A minibinder against the phosphoesterase HXTX

The target is the phosphoesterase HXTX from Halobacteriales, possibly a single domain of the full protein. Its site is a broad surface made mostly of strands, with exposed backbone, hydrophobic patches and several arginines.

Target sequence: MVAKRLATDDHPASVVEARAREVLADQPAVAVRITGVDWFAEPTSGTAPVVYLAVESPGLHDLHRTLCDAFHTVPRLEGEEYTPHVTVARGGDRASGRRLLDRDIEPIEWVVDELAFYDAARVVESGRVSLG

Starting binder, 93 residues: SKEIIIYPPFLPKKVIKLAIEVLEEYAGKKEIRQIIVNILNNPDPDPEEVDILYVFLLIKGVKFDYSGKLKKNVKKIKKAAKKVLKKEGVKVN

Predicted complex (target, then binder):
Amino acid sequence: MVAKRLATDDHPASVVEARAREVLADQPAVAVRITGVDWFAEPTSGTAPVVYLAVESPGLHDLHRTLCDAFHTVPRLEGEEYTPHVTVARGGDRASGRRLLDRDIEPIEWVVDELAFYDAARVVESGRVSLG
Amino acid sequence: SKEIIIYPPFLPKKVIKLAIEVLEEYAGKKEIRQIIVNILNNPDPDPEEVDILYVFLLIKGVKFDYSGKLKKNVKKIKKAAKKVLKKEGVKVN
Repeated sequence: MVAKRLATDDHPASVVEARAREVLADQPAVAVRITGVDWFAEPTSGTAPVVYLAVESPGLHDLHRTLCDAFHTVPRLEGEEYTPHVTVARGGDRASGRRLLDRDIEPIEWVVDELAFYDAARVVESGRVSLG
Repeated sequence: SKEIIIYPPFLPKKVIKLAIEVLEEYAGKKEIRQIIVNILNNPDPDPEEVDILYVFLLIKGVKFDYSGKLKKNVKKIKKAAKKVLKKEGVKVN
């Protein structure tokens, strides 16, 4: 469940993470809710389709927007297009994926009170920050 | 990729269980292994792909220290997933 992608092309990853920590310092913990199964039939990148658990969270959208005010917004993926989700699978049979869209889900709710920083270039989690 | 990805590192067990159920309904158990092989062959997996590997290890009952230390080392997660697939007779390249 990605909250934001931060480019490190122009600045070192340590500098970008430090700035993100400043932006997140006053951010409250975020309530999230899984409400159904959905898909990206034609994702912006990667293998299609992407089957996912749909996330409803006004707080996560607010968190994402706060980060977009401070960092570059990735076109077609972030900002107004931001769709929080828990990825289940990529690729596979589209007819099977379409049938899953009708699956009823008992909602699952929890609070996100911690975020991790994943340094994609080094393939490691570089740090964490608490919310609330 | 030159990026930092921000994500919540914790998913409740109920969410993981639901993800497993949906994956099994979407794909047979053989297809789940192929999904894992495809992620392992990706040299630059994102955190969502790493989360899929983590769910796979939980399904297989692999005992790890799942503290924050494990999540800091994606290479260890990949190695563990490869080991499980090899024990099941699946080729990983």

All structures and effects on binding described here are computed by structure prediction, and none is measured in a laboratory.

In the starting model, binder residues 3 to 7 form a strand that hydrogen bonds to the target backbone around K4 and L6 on one side and A116 and Y118 on the other. The binder's first helix runs from target W110 and I108 toward V88 and L100, and its third helix begins near target T87 and R90. Each variant is made from the parent sequence, meaning the best design so far, and is compared with it.

According to the prediction, L23K makes the binder no better or worse at holding the target. In the first helix, lysine keeps the leucine's contact with target V88 and adds a hydrogen bond to its backbone. Elsewhere, contacts with target Y118 and a hydrogen bond to T87 are lost, perhaps offsetting that gain. The edit is not kept.

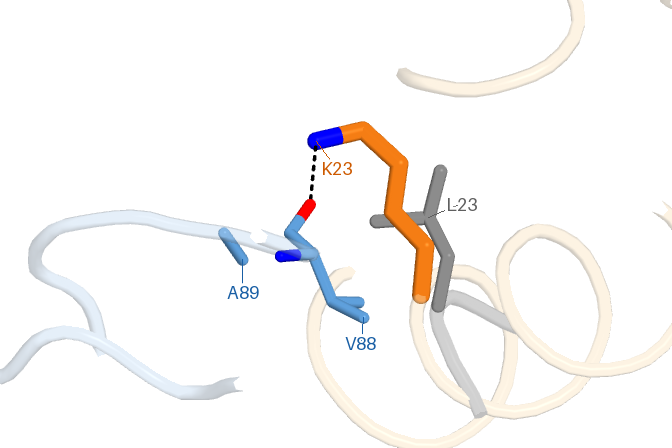
L23K beside target V88 and A89, with the old side chain gray, the new one orange and target residues blue. These views use one predicted model apiece and draw its polar contacts as dashes; only those that persist from model to model count as bonds in the text.

Under Y7M, the modelled interface becomes neither stronger nor weaker. The tyrosine, on the binder's strand, lies against target A116 and Y118 and hydrogen bonds to E125. Methionine retains only the backbone pairing with target A116, which suggests that the ring is dispensable here. The parent sequence keeps its tyrosine.

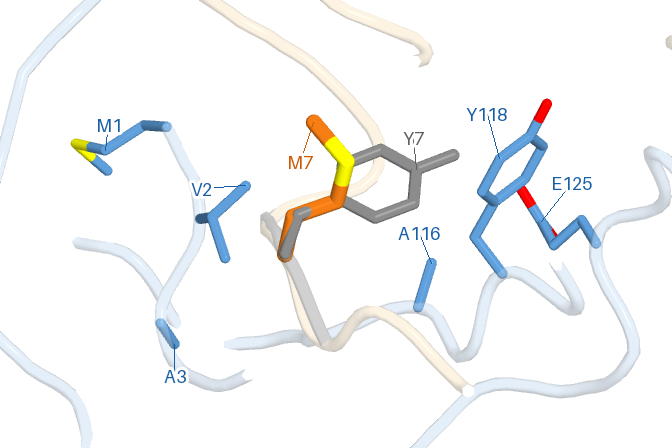
Y7M with target V2, A116, Y118 and E125.

The binder is altered by K2R, and its predicted grip stays much as it was. Arginine keeps the backbone hydrogen bonds to target T8 while losing the lysine's contact with target D9. This position just ahead of the strand seems to work mainly through its backbone, and the edit is dropped.

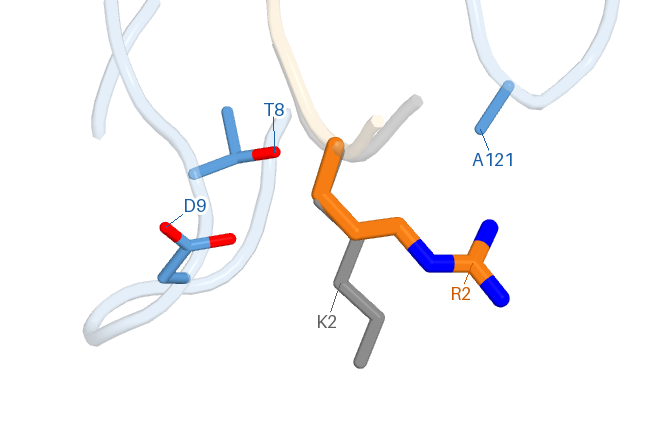
K2R with target T8, D9 and A121.

The P12D+L18W+E48L substitutions are about neutral for predicted affinity. Aspartate still meets target W110, and the tryptophan in the first helix keeps target I105 and I108 but loses L53. Leucine at 48 gives up the glutamate's hydrogen bond to target T87 and salt bridge to R90. Those polar links may be expendable, or other changes, such as binder F10 reaching target R128, may compensate. None of the edits is kept.

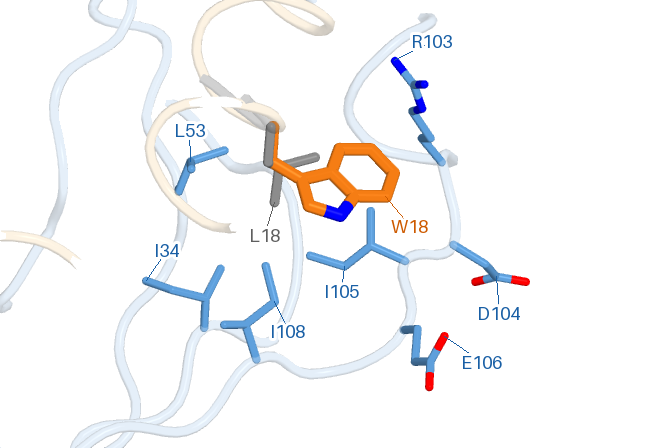
L18W among target I34, L53, I105 and I108.

The I35V variant is no different from the parent sequence in computed binding and is set aside. Isoleucine in the second helix only grazes target A89, and valine is similarly peripheral. Binder E49 gains a salt bridge to target R90 and binder E48 reaches the target's N-terminal backbone, without a net benefit.

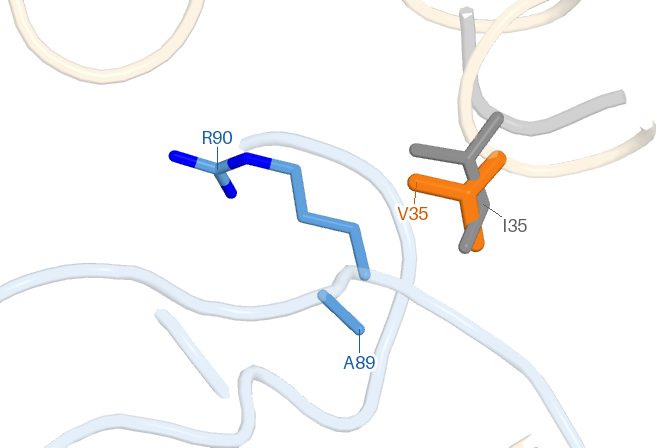
I35V near target A89 and R90.

I4W+V22Y+P47Y is a loss for predicted binding and is discarded. On the strand, tryptophan reaches target D119 and S126 but loses side-chain contact with L6. Tyrosine at 22 trades target V88 for L53, L100, R103 and I105, and tyrosine at 47 moves from target Y118 to V2. The binder's N-terminus also loses hydrogen bonds to target A121 and T8. The added bulk may disturb the fit, though no single edit can be blamed.

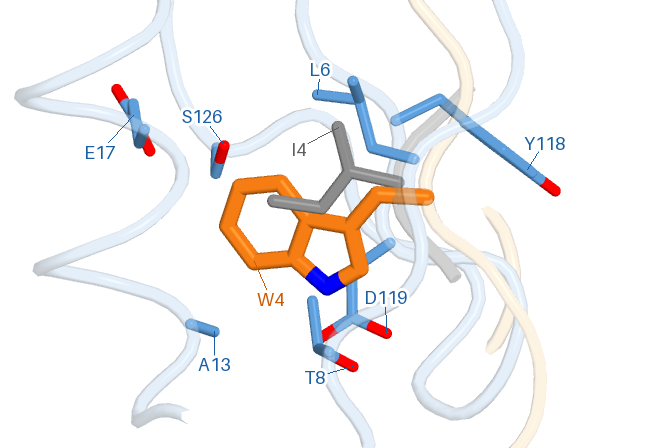
I4W with target L6, T8, A13, E17, D119 and S126.

According to the prediction, K2N leaves the binder holding the target about as well as before. Asparagine hydrogen bonds to target D9, which the lysine simply rested against, and the backbone bonds to target T8 persist. As with arginine, the change of side chain seems to matter little, and lysine stays.

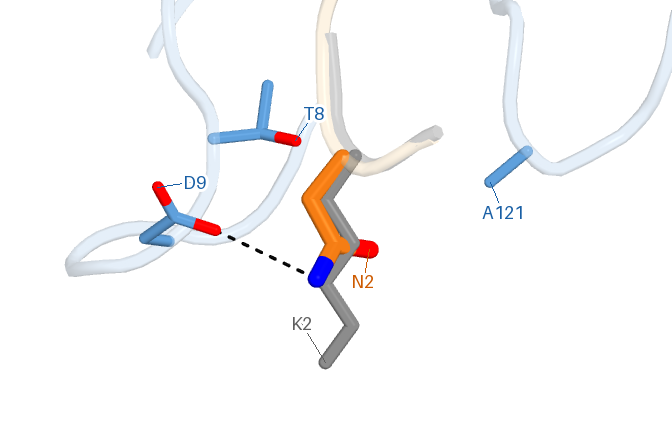
K2N with target T8, D9 and A121.

Under I4Y+Y7M+E48T, the interface is expected to be neither stronger nor weaker. Tyrosine at 4 exchanges target T8 for D119 and, unlike the earlier tryptophan, keeps its side chain against target L6. Methionine again retains just the backbone pairing, and threonine loses the glutamate's polar links to target T87 and R90. These changes appear tolerable together, but the parent sequence is unchanged.

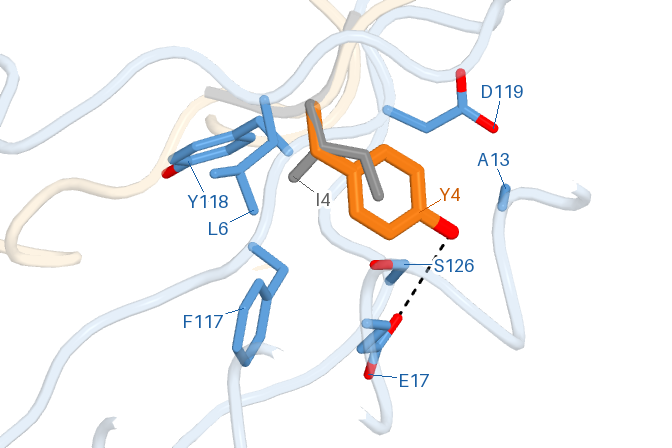
I4Y with target L6, A13, E17, F117 and D119.

The binder is altered by G28K, and its predicted grip tightens. Neither glycine nor lysine makes a lasting target contact from this loop after the first helix, so the contacts do not explain the gain. An effect on loop flexibility or overall charge is possible. G28K is carried into the parent sequence.

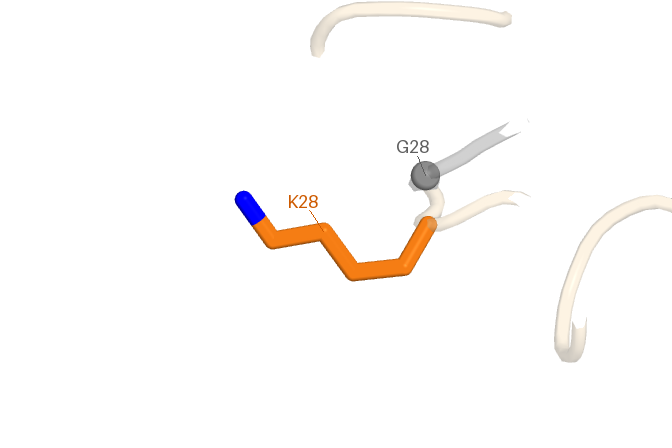
G28K, with no target residue close enough to be drawn.

The I52Q substitution reduces predicted affinity and is not kept. Isoleucine in the third helix sits against target V88 in the current parent sequence. Glutamine replaces that nonpolar contact with a hydrogen bond to the same residue's backbone, and binder E48 loses its salt bridge to target R90. The hydrogen bond probably fails to repay the lost packing and the cost of stripping water from an amide.

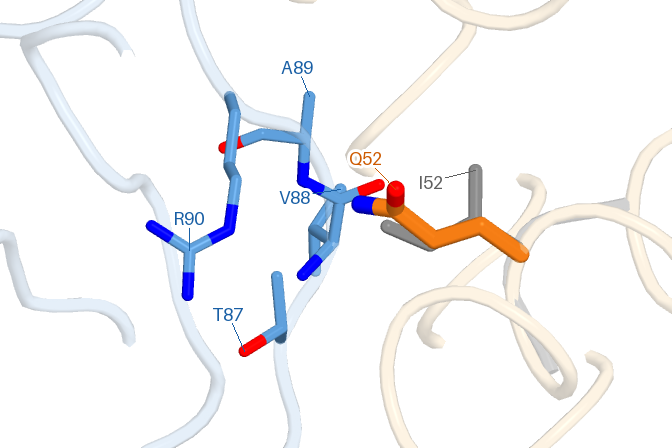
I52Q with target T87, V88, A89 and R90.

The Y7V+P12W+K72H variant is predicted to be a far weaker binder than the parent sequence and is discarded. Valine keeps the backbone pairing and touches target V2, but loses the tyrosine's side-chain contacts. Histidine gives up the lysine's contact with target E125. Tryptophan spreads from target W110 onto I108, while binder V15 loses target I108 and binder P8 and P9 lose target L115 and A116, respectively. Since Y7M was tolerated, losing the ring alone is an unlikely explanation, and disturbed packing around the loop may contribute.

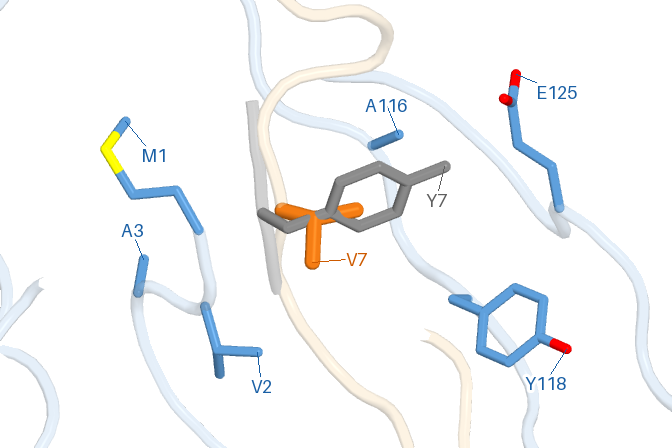
Y7V with target V2, A116, Y118 and E125.

I5V is binding-neutral in the model. The shorter side chain loses target R5 but keeps V2 and Y118, along with the backbone pairing. Both residues are beta-branched and suit a strand, which may be why the swap passes unnoticed. Isoleucine stays.

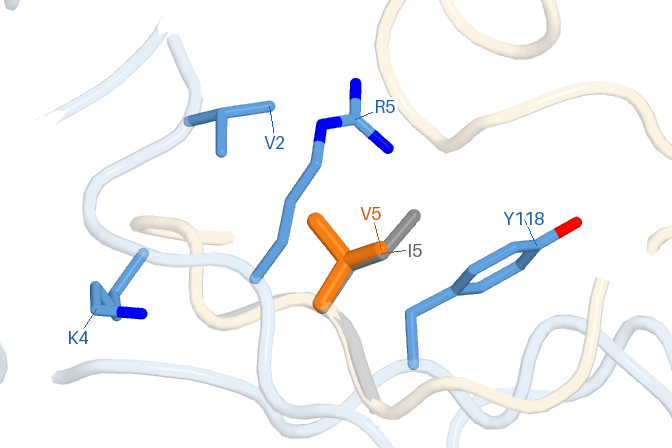
I5V with target V2, K4, R5 and Y118.

According to the prediction, L11I+L23R+P45A makes the binder worse at holding the target. Position 11 loses its faint contacts with target V86 and W110, arginine engages target V88 much as the tolerated lysine did, and alanine preserves the backbone hydrogen bond to target Y118. Binder I52 comes away from target V88, an echo of I52Q that may explain the loss but cannot be traced to one edit. All are dropped.

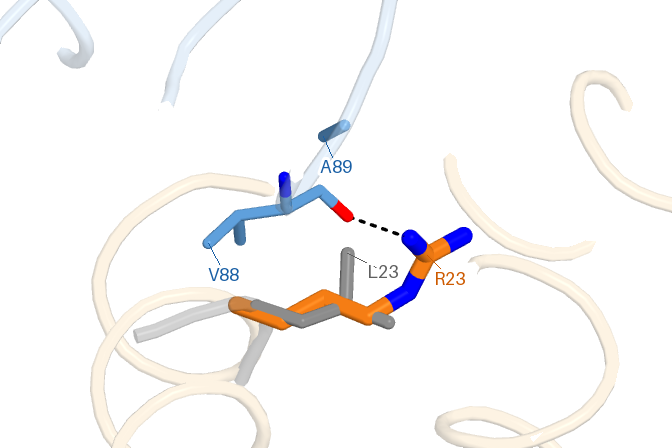
L23R beside target V88 and A89.

Under A19M+K71G+V74P, the modelled interface becomes much stronger. Alanine in the first helix only brushed target L53 and V88, whereas the longer methionine settles against V86. Proline in the fourth helix keeps the valine's contact with target V123 and adds Y118, while the loop glycine just skims target R128. Binder D46 and E49 also gain salt bridges to target R90. Better hydrophobic filling and a changed backbone preference are plausible causes, but their shares cannot be separated. All three edits join the parent sequence.

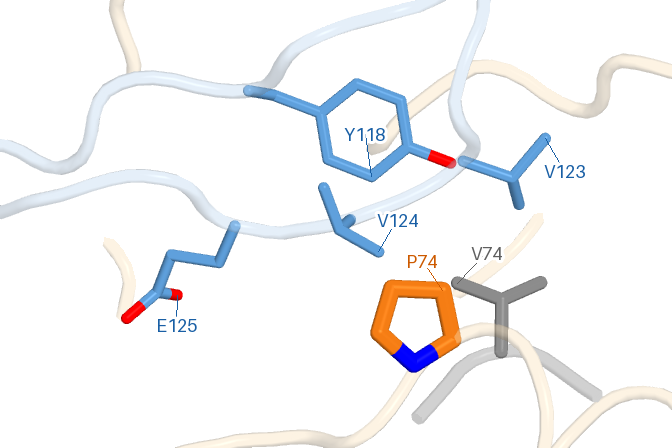
V74P with target Y118, V123, V124 and E125.

The binder is altered by Y54F, and its computed grip is essentially unchanged. Neither ring has a persistent target contact from this position in the third helix, so the hydroxyl probably contributes little. Binder I52 picks up target A89 to no evident advantage, and the edit is left out.

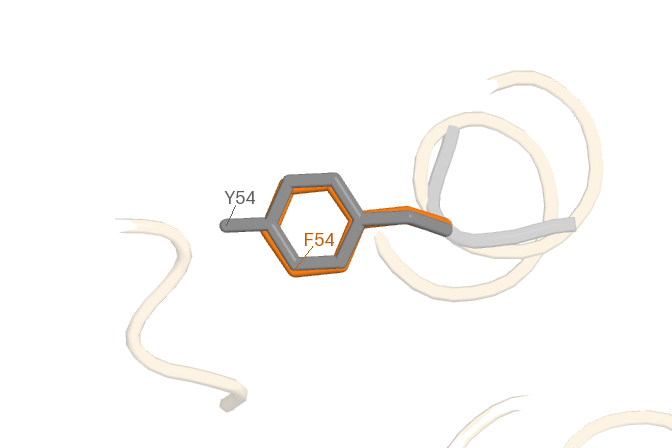
Y54F, with no target residue near enough to be drawn.

The K2W+I5L+I6E substitutions reduce predicted affinity and are discarded. The pose shifts, and the binder's strand appears to slip by two residues. Tryptophan takes over the backbone pairing with target L6 that binder I4 held, and leucine pairs with target A116 instead of Y118. Position 6 leaves the hydrophobic cluster of target L6, L67, L115 and F117, and its glutamate forms a salt bridge with target R128. The cost of burying a charge in that cluster could drive the slip, although the other edits may share the blame.

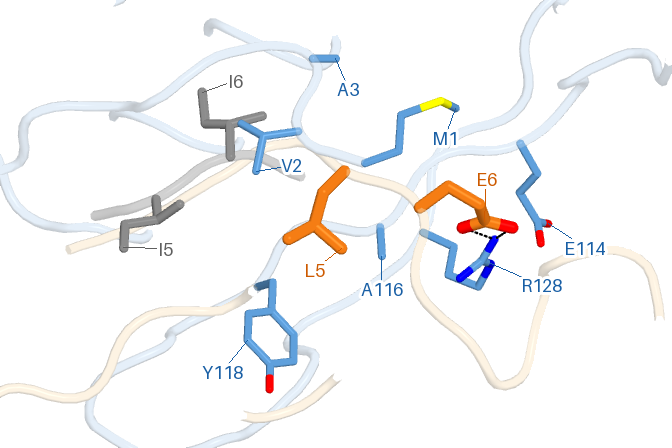
I6E and I5L with target M1, V2, A116, Y118 and R128, the old binder laid onto the new pose.

The D44K variant is predicted to bind about as well as the parent sequence. The loop aspartate makes only glancing contacts, while lysine lies along target A121 and V123 and hydrogen bonds to the A121 backbone. In what may be an even trade, binder S1 loses its bond to target A121 and binder D46 its salt bridge to target R5. Aspartate stays.

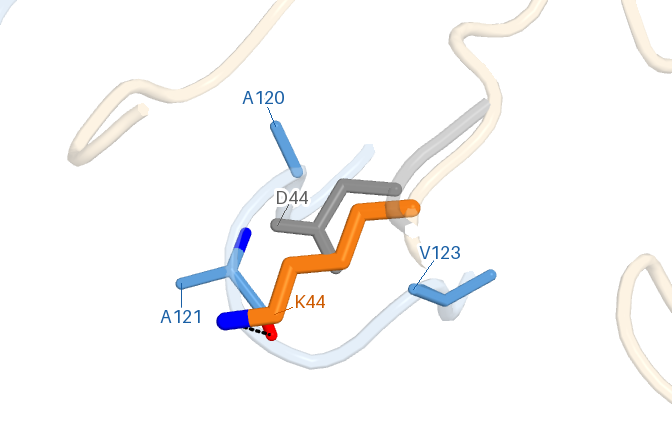
D44K with target A120, A121 and V123.

I6L+Y26L+P74V is computed to be binding-neutral and is not kept. Leucine at 6 preserves the strand pairing and still meets target L67, L115 and F117. Leucine at 26, in the first helix, covers less of the target than tyrosine did and loses the hydrogen bond to target G91, but its backbone bonds to target D93. Valine at 74 now reaches both target Y118 and V123, which hints that the earlier gain does not depend on proline itself.

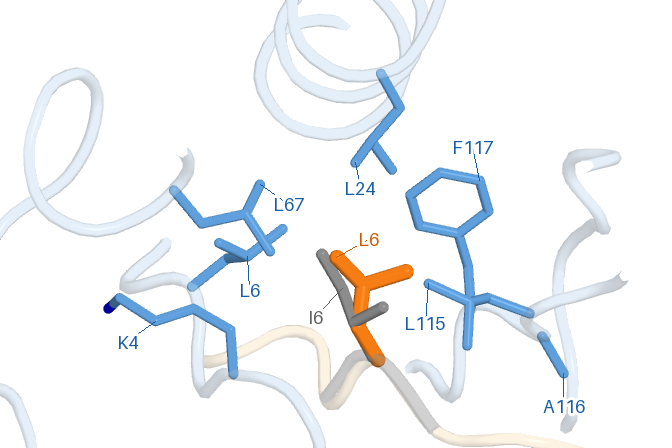
I6L among target L6, L24, L67, L115 and F117.

According to the prediction, D44K+Y54F+K69E makes the binder no better or worse at holding the target. Lysine at 44 again engages target A121 and V123, and phenylalanine again finds no lasting partner. Loop position 69 only skims target R128 with either charge, which may be why reversing it brings nothing. The parent sequence stands.

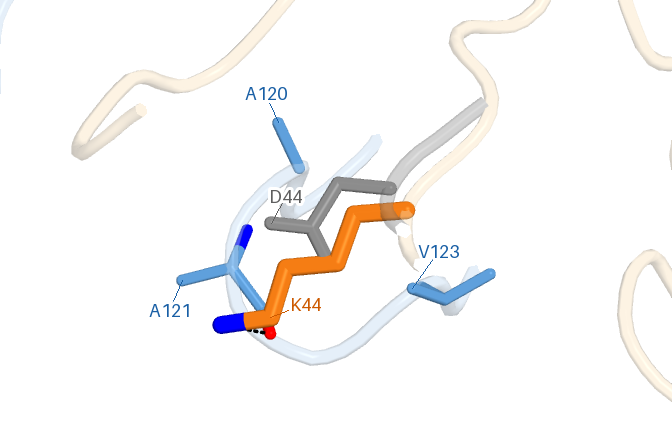
D44K in the combined variant, beside target A120, A121 and V123.

The best design overall is the starting binder with A19M+G28K+K71G+V74P. It is predicted to bind far better than the start, and its interface is modelled with confidence.

Final binder: SKEIIIYPPFLPKKVIKLMIEVLEEYAKKKEIRQIIVNILNNPDPDPEEVDILYVFLLIKGVKFDYSGKLGKNPKKIKKAAKKVLKKEGVKVN

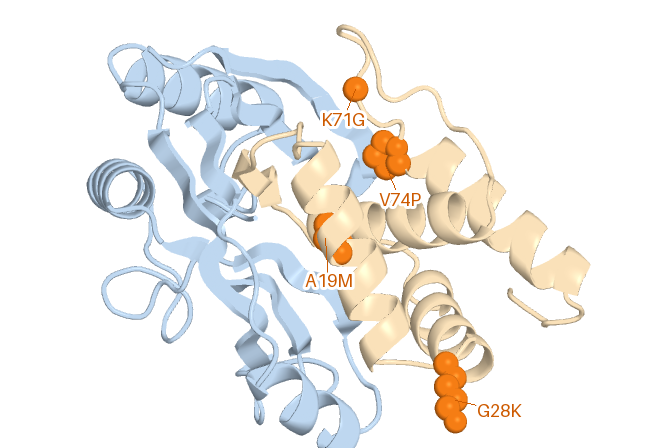
The whole final complex, with the target pale blue, the binder pale orange and side chains that differ from the start as orange spheres.

The predictions favor a binder whose residues 3 to 7 pair in register with the target backbone on both sides. Position 6 suits an aliphatic side chain against target L67, L115 and F117, position 4 a hydrophobic one that stays against target L6, and position 5 isoleucine or valine. Along the first helix, the favored design lays V15, L18, M19, V22 and Y26 across the largely nonpolar surface from target W110 through V86 to L100. It also has nonpolar side chains at 52, against target V88, and at 74, against target Y118 and V123. Acidic residues at 46, 48 and 49 complement target R90, although the one at 48 appears replaceable, and lysine is preferred to glycine at 28 for reasons the contacts do not show.

The predictions argue against glutamine at 52, where a hydrogen bond replaces packing. With less certainty, because the edits came in groups, they also argue against a charge at 6 and against tryptophan at 2, 4 or 12 or tyrosine at 22 or 47. Larger side chains look most promising where they fill a gap without pushing their neighbors off the target.